Nanobody design against a Nocardiopsis DUF5753 domain

The target is a DUF5753 domain-containing protein from Nocardiopsis.

Target sequence: MRPADHIRIYESQFVPGLLQTEEYAREIISGGVETDLVTEQRIEARLQRQKRLDRDHDMRMWVILDEAAVRRPIGGKARGREIMRGQIRRLIEFCRDYDNITLQIIPFEVGAHAAEAGSFTLLRYSEFELADLLYLEQLTDGEIVDRRSVVEAYTKAMTRLSVAAATPDETLEMLEGMLEDLEKD

Starting nanobody, numbered sequentially like the target: QVQLVESGGGLAQAGGSLRLSCAASGRISRIIAMAWFRQPPGKEREFVAAGNWFDGVAYYADSVKGRFTISRDNAKNTVYLQMNSLKPEDTAVYYCAAAGRPFVTKREDYKYWGQGTQVTVSS

Computed backbone of the complex, before any changes:
């Protein structure tokens, strides 16, 4: 599949793969257990995709995260603070240094919101004037959806999420506060 | 942080057309919506039209609906206001503005502003 030129992401539980540090990605992919060859290959593939993000600023990303996704201590009690400290620093870098990445967080106090059904990715291929595609990651596999009524429902959900979310500026302030808390102790 | 620069203002005859441009630069990742406001002589600044950055949905003040069209060029980070069927009451300074939220129409919701461009419509 050709690379999308505009990617819109909602994540309810985890930082999206394109924005993950290596340490965070290892914990997500390995499930916290010893790795095998297949798991190491998946980690390497994810990191290689991230290198393209640094070199190809033509792609526009818009990411909305539930606050849970940036608060869950990936790595657990033993490693979670260090892993999340690094991950929060990386998100702050995206907010500060990347003109092609827009990041918003939905604060806990918002309560119920449109995407209670879970995480999703909307993909746009403007060069071909194609309809947007929806990607849904499931436990065993991912699903690409092109049916217009379904894609439109998720497009509306993304819009409602953006209304509910902190602005990009407020999101940066939230992340900076979280990093400050994690650097205490 | 975000700089907005308007262009395309000038003099038009009633019934004529003008196209305004607003180029965004700097920290454009902070933009979720872009809008046009205008300030007629001796009046308060008022909402004209806006578009959401991500879905392209446009919304308009009643006074310009059907006559004005907002559009954008994603490659140039530029928003346009095509003004057709101009009336003398469209005479105003037109301002480009940007916000970190979609579907906002109040002046207070817009954090970033351009310098304005004069549009004058003669009878």
């Amino acid at each position: 599949m050709r690379p999308a030129d505009h990617i819109r992401i909602y994540e309810s539980q985890f930082v999206p793969g394109l924005l993950q540090t290596e340490e965070y990605a290892r914990e997500i992919i390995s499930g916290g257990v010893e790795t095998d060859l297949v798991t190491e290959q998946r980690i390497e593939a994810r990191l290689q995709r991230q290198k393209r993000l640094d070199r190809d600023h033509d792609m526009r990303m818009w990411v909305i995260l539930d606050e849970a996704a940036v608060r869950r201590p990936i790595g657990g009690k033993a490693r979670g603070r260090e892993i999340m400290r690094g991950q929060i620093r990386r998100l702050i870098e995206f907010c500060r240094d990347y003109d092609n990445i827009t990041l918003q967080i939905i604060p806990f106090e918002v309560g119920a919101h449109a995407a209670e059904a879970g995480s999703f990715t909307l993909l746009r291929y403007s060069e071909f004037e194609l309809a947007d595609l929806l990607y849904l990651e499931q436990l065993t596999d991912g699903e690409i959806v092109d049916r217009r009524s379904v894609v439109e429902a998720y497009t509306k959900a993304m819009t409602r999420l953006s209304v509910a979310a902190a602005t990009p500026d407020e999101t940066l302030e939230m992340l900076e506060g979280m990093l400050e808390d994690l650097e205490k102790d | 942080q975000v700089q907005l620069v308007e262009s395309g203002g000038g003099l038009a005859q009633a019934g004529g057309s003008l196209r305004l441009s607003c180029a965004a630069s700097g920290r454009i990742s902070r933009i979720i919506a872009m809008a046009w406001f205008r300030q007629p002589p001796g009046k308060e600044r008022e909402f004209v039209a806006a578009g959401n950055w991500f879905d392209g949905v446009a919304y308009y003040a009643d006074s310009v609906k059907g006559r004005f069209t907002i559009s954008r060029d994603n490659a140039k980070n530029t928003v346009y206001l095509q003004m057709n069927s101009l009336k003398p009451e469209d005479t105003a300074v037109y301002y480009c503005a940007a916000a970190g939220r979609p579907f906002v129409t109040k002046r207070e919701d817009y954090k970033y502003w351009g310098q304005g461009t004069q549009v004058t419509v003669s009878s």

All structures and outcomes here are model predictions, and none has been tested at the bench.

1. Phe54→Leu with Lys111→Asp likely disfavors complex formation, and heavily. In the starting binder, Phe54 in CDR2 lies against target Trp62, and Lys111 in CDR3 forms a salt bridge with target Asp169. The variant cannot be placed reliably. An aspartate facing another aspartate is a plausible culprit, though this trial cannot separate the swaps. The starting design remains the running best.

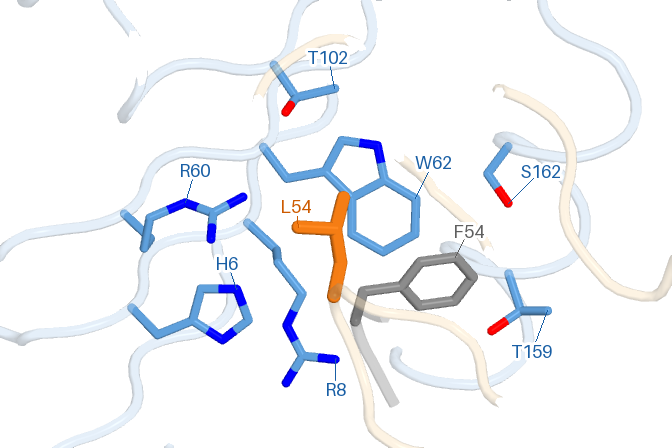
Phe54→Leu near target Trp62 and Arg8, with the old side chain gray, the new one orange and target residues blue. These views use one predicted model apiece and draw its polar contacts as dashes; the text goes by what most predictions agree on, which may be fewer bonds.

2. With Phe54→Leu, Val57→Ser and Val104→Leu, predicted binding suffers. Leu54 keeps target Trp62, adds target Arg8, Met158 and Thr159, and moves its backbone hydrogen bond from target Arg124 to Arg8. Binder positions 57 and 104 make no lasting contact before or after. In CDR3, Phe103 gains target Val163 while Pro102 loses target Ser162, which hardly explains the decline.

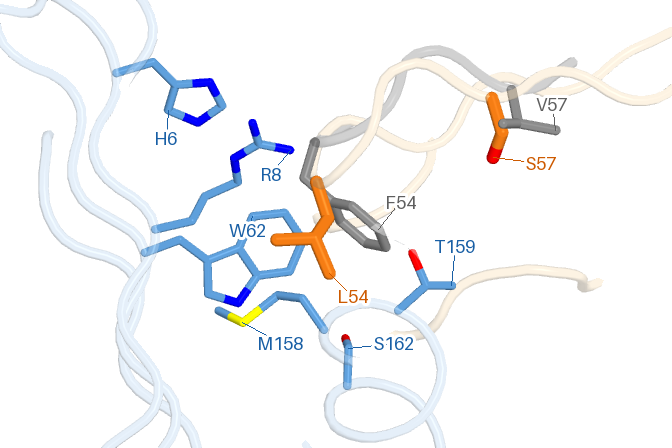
Phe54→Leu and Val57→Ser, with target Arg8, Trp62, Met158 and Thr159.

3. In the variant with only Phe54→Leu and Val57→Ser, the binder's modelled hold on the target is about unchanged. Leu54 again meets target Trp62 and bonds through its backbone to target Arg8, so an aliphatic side chain seems an adequate substitute here. The comparison points to Val104→Leu as the liability in trial 2, perhaps through CDR3 shape, and deepens suspicion of Asp111 in trial 1. Neither swap is kept.

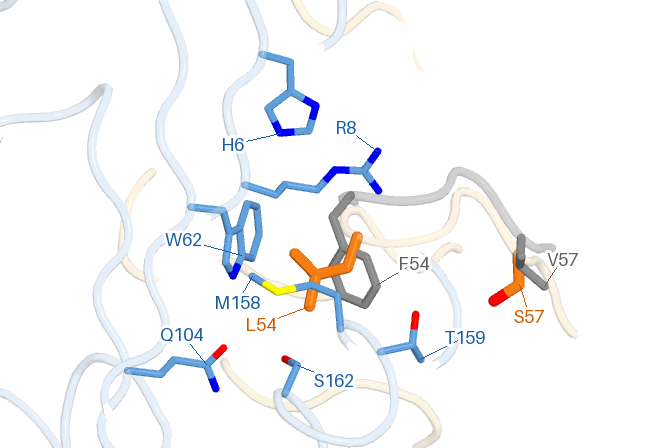
Phe54→Leu and Val57→Ser, with target Arg8, Trp62 and Gln104.

4. Ile28→Arg, Phe54→Leu and Phe103→Leu together are probably looser than the running best. In CDR1, Ile28 only grazes target Arg60 and Asp99. Arg28 gains a salt bridge and a backbone hydrogen bond to Asp99, but brings its positive charge close to Arg60. Leu54 stays on target Trp62, and Leu103 keeps target Thr159 and adds Val163. Charge repulsion or the loss of the ring at 103 may outweigh the new contacts.

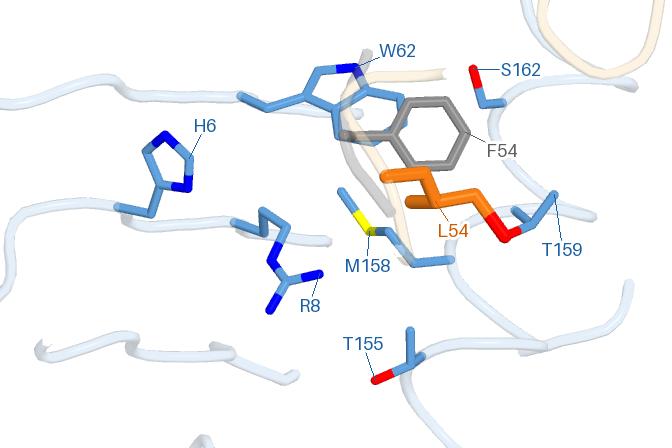
Phe54→Leu, with target Arg8, Trp62, Met158 and Thr159.

5. Combining Arg27→Thr, Phe54→Pro and Lys111→Gln likely disfavors complex formation severely. No dependable pose emerges. Threonine is probably too short to repeat the hydrogen bonds from binder Arg27 to the backbone of target Cys95 and Arg96. Proline constrains the CDR2 backbone, and glutamine lacks the charge that pairs with target Asp169. Any of these could be responsible.

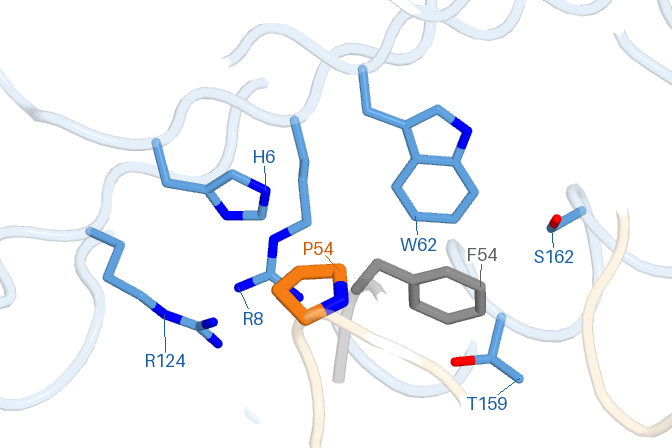
Phe54→Pro laid onto the earlier design's pose, with target Trp62 and Arg124.

6. As for Ile32→Val, Ala33→Gly and Phe54→Leu, predicted binding improves. Ile32 in CDR1 touches target Trp62, Gln104 and Pro168, whereas Val32 keeps only Pro168. Position 33 has no steady contact either way, and Leu54 rests on target Trp62 and Thr102. Elsewhere, binder Asn52 gains a hydrogen bond to target Ser162, Asp55 reaches target Trp62 and Phe103 reaches target Val163, although Tyr112 loses its bond to target Asp169. Trimming CDR1 may let the neighboring loops settle closer. All three swaps enter the new running best.

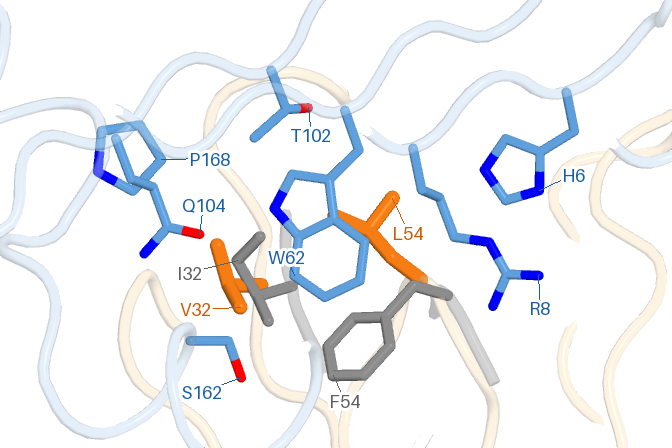
Phe54→Leu and Ile32→Val, with target Trp62, Thr102, Gln104 and Pro168.

7. In the Arg27→Val, Asn52→Tyr variant, the predicted hold is much weaker. The model finds no convincing arrangement. Valine's side chain cannot replace the hydrogen bond from Arg27 to the backbone of target Arg96, and tyrosine may be too large where Asn52 bonds to Ser162 on a target helix. The running best stands.

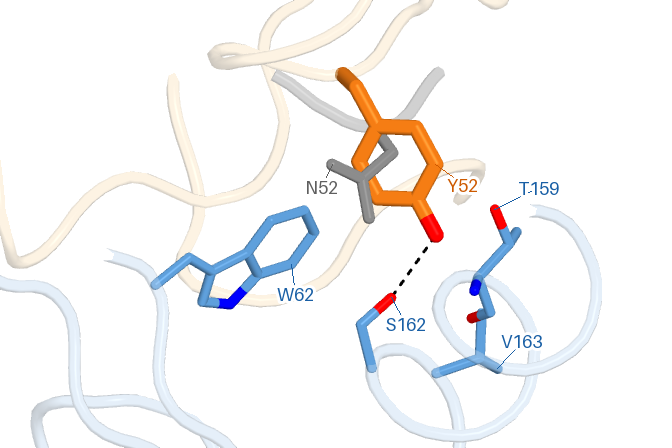
Asn52→Tyr, with target Trp62, Thr159, Ser162 and Val163.

8. Arg30→Asn with Asp55→Tyr is probably far looser than the running best. Binder Arg30 forms a salt bridge with target Asp169, but the shorter, neutral Asn30 merely brushes that residue and Pro168. Tyr55 lies against target Arg8 and Thr155, giving up the aspartate's contact with target Trp62 and its hydrogen bond to target Thr159. The new packing appears to be poor compensation for two lost polar interactions.

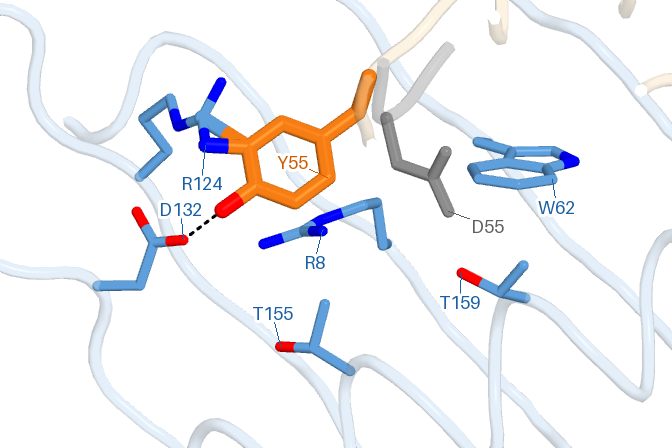
Asp55→Tyr, with target Arg8, Trp62, Thr155 and Thr159.

9. The set Asn52→Leu, Asp55→Trp and Arg101→Tyr likely works strongly against complex formation. With no trustworthy pose, only the old contacts offer clues. Binder Asn52 and Asp55 hydrogen-bond to target Ser162 and Thr159, while Arg101 in CDR3 lies on target Thr167 and pairs with Glu170. Larger or greasier replacements presumably leave these polar partners unsatisfied.

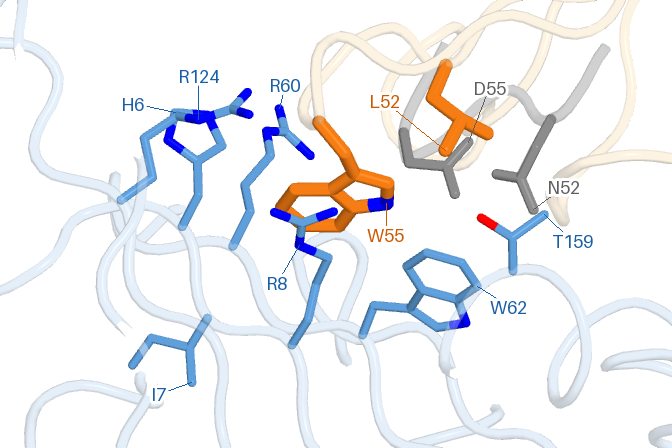
Asp55→Trp and Asn52→Leu, with target Arg8, Trp62, Arg124 and Thr159.

10. With Gly100→Ser and Arg101→His, computed binding suffers badly. The binder's position becomes uncertain. Its Gly100 sits just at the edge of target Thr167 and Pro168, where even a small side chain might crowd the loop. Histidine is shorter than arginine and mostly neutral, so it is unlikely to preserve the salt bridge to target Glu170.

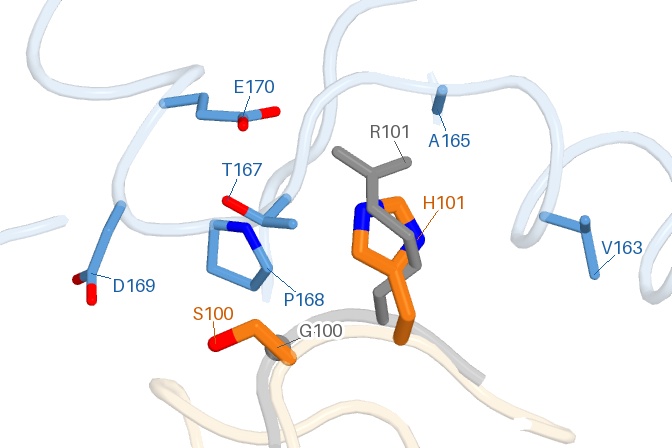
Arg101→His and Gly100→Ser, with target Thr167, Pro168, Asp169 and Glu170.

11. In the variant carrying Ser29→Val, Asp55→Ser and Arg101→Ile, the hold is expected to be far weaker. Again no pose is well defined. Binder Ser29 nestles against target Asp99 and bonds through its backbone to target Thr102, a close approach that a branched side chain could disturb. Ser55 may fall short of target Thr159, and Ile101 offers target Glu170 no charge. Every replacement of Arg101 so far accompanies a large decline, though always alongside other swaps.

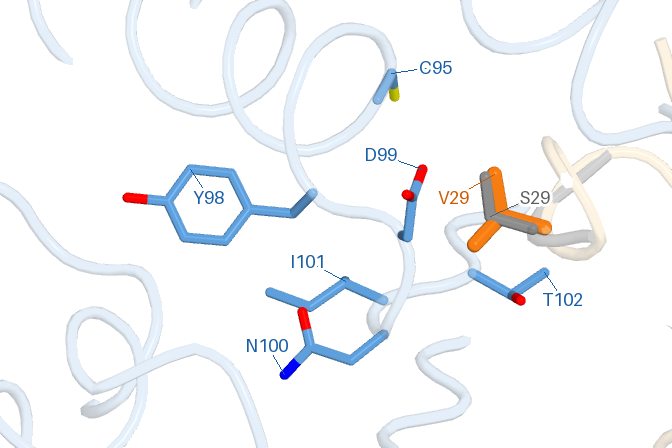
Ser29→Val, with target Tyr98, Asp99 and Thr102.

12. Ser29→Val, Val32→Trp and Leu54→Gln come out as probably much looser than the running best. The complex has no reliable geometry. Besides the possible crowding at 29, tryptophan puts a large ring where little Val32 meets target Pro168, and glutamine sets a polar amide where Leu54 covers target Trp62 and Thr102. Both excess bulk and lost hydrophobic contact are reasonable explanations.

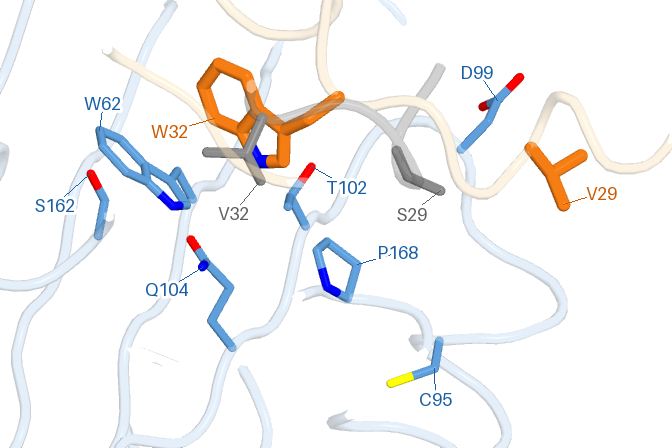
Val32→Trp and Ser29→Val, with target Trp62, Asp99, Gln104 and Pro168.

13. Making Arg27→Gln, Ser29→Tyr and Phe103→Gly likely disfavors complex formation by a wide margin. The model cannot settle on a placement. Gln27 may not reach the backbone of target Arg96, Tyr29 adds bulk beside target Asp99, and Gly103 removes the ring covering target Thr159 and Val163. With both CDR1 and CDR3 altered, the blame cannot be divided.

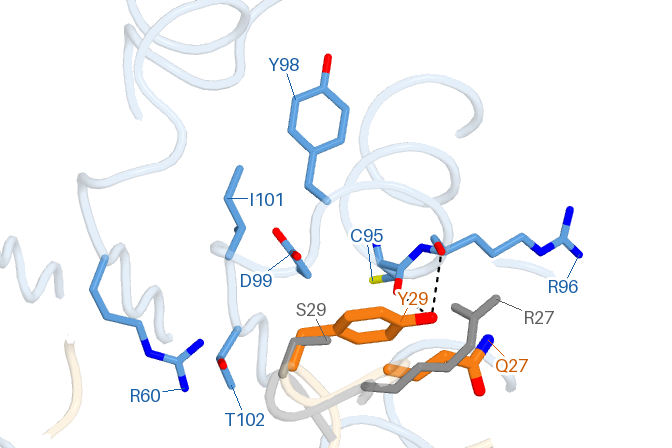
Ser29→Tyr and Arg27→Gln, with target Cys95, Arg96, Asp99 and Thr102.

14. On Leu54→Phe with Arg107→Pro, predicted binding improves. The restored Phe54 touches the same target residues as leucine, Trp62 and Thr102, perhaps with a better fit from its flat ring. Binder Asn52 shifts its hydrogen bond from target Ser162 to Thr159, and framework Asn74 gains target His6, while Asp55 leaves target Trp62. Position 107 has no steady contact before or after, so any benefit from proline is presumably indirect, such as a stiffer CDR3. Both swaps join the running best.

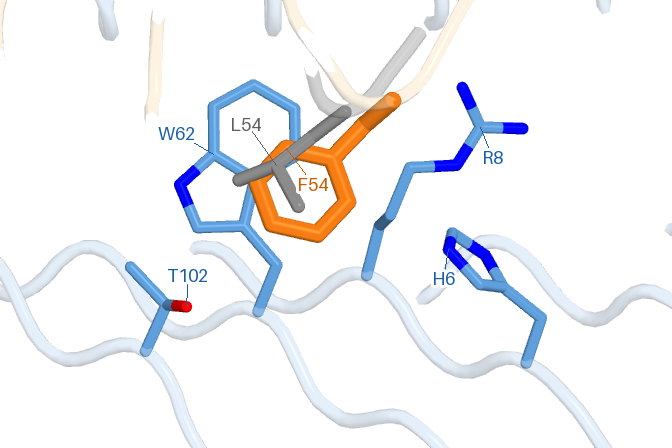
Leu54→Phe, with target His6, Arg8, Trp62 and Thr102.

15. In the Val32→Ile, Phe54→Leu variant, the modelled hold is weaker. Ile32 adds target Thr102 to the valine's contacts with target Gln104 and Pro168. Leu54 keeps target Trp62 and Thr102 and gains a backbone hydrogen bond to target His6. Yet binder Asn52 loses target Thr159, Asn74 loses His6, and Pro102 loses target Ser162. Local gains seem to cost the fit elsewhere, so Val32 and Phe54 stay.

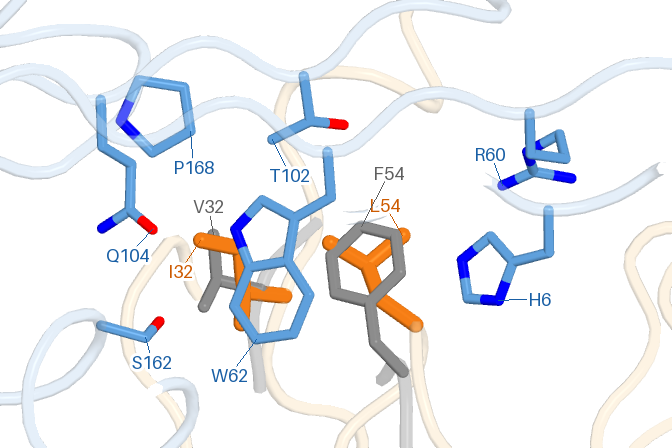
Val32→Ile and Phe54→Leu, with target His6, Trp62, Thr102, Gln104 and Pro168.

16. Gly26→Ser, Gly100→Val and Phe103→Met are probably far looser than the running best. No credible pose results. Binder Gly26 skims target Asp99, and Gly100 skims target Gln104, Thr167 and Pro168, so added side chains may crowd these spots or change the loops' shape. Flexible methionine may also cover target Thr159 and Val163 less well than a ring.

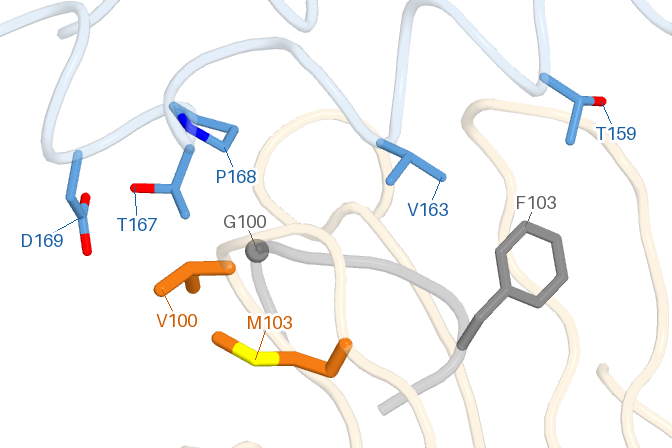
Phe103→Met and Gly100→Val laid onto the earlier design's pose, with target Thr159, Val163, Thr167 and Pro168.

The overall best is the design from trial 14, which differs from the start by Ile32→Val, Ala33→Gly and Arg107→Pro. It is predicted to bind far better than the start, with moderate confidence in its interface.

Final sequence: QVQLVESGGGLAQAGGSLRLSCAASGRISRIVGMAWFRQPPGKEREFVAAGNWFDGVAYYADSVKGRFTISRDNAKNTVYLQMNSLKPEDTAVYYCAAAGRPFVTKPEDYKYWGQGTQVTVSS

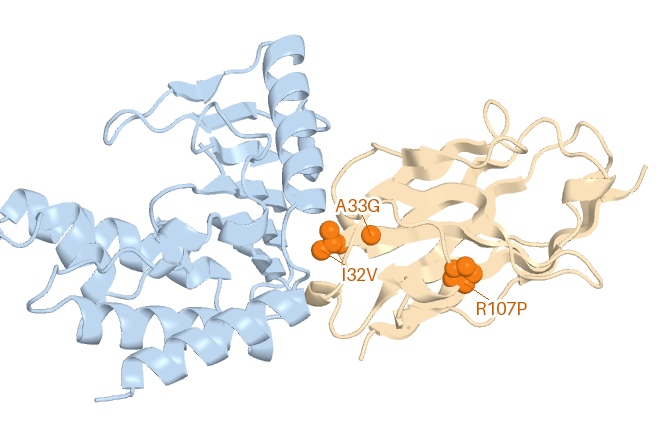
The whole final complex, with the target pale blue, the binder pale orange and side chains that differ from the start as orange spheres.

The predictions favor a binder with long, positive side chains facing the target's acidic residues: Arg30 and Lys111 for target Asp169, Arg101 for target Glu170, and Arg27 for target Asp99 and the backbone of Cys95 and Arg96. They favor hydrophobic cover from Phe54 on target Trp62 and Thr102, where leucine is also tolerated, and from Pro102 and Phe103 along the target helix bearing Thr159, Ser162 and Val163. Compact residues suit the remaining close approaches, with Ser29 by target Asp99, Val32 on target Pro168, glycine at 33 and 100, and polar Asn52 and Asp55 in CDR2.

The things to avoid appear to be removing or reversing those positive charges, adding bulk at 29, 32, 52, 55 or 100, and placing a positive charge beside target Arg60. Since the swaps always come in groups, these preferences are better supported as a pattern than residue by residue.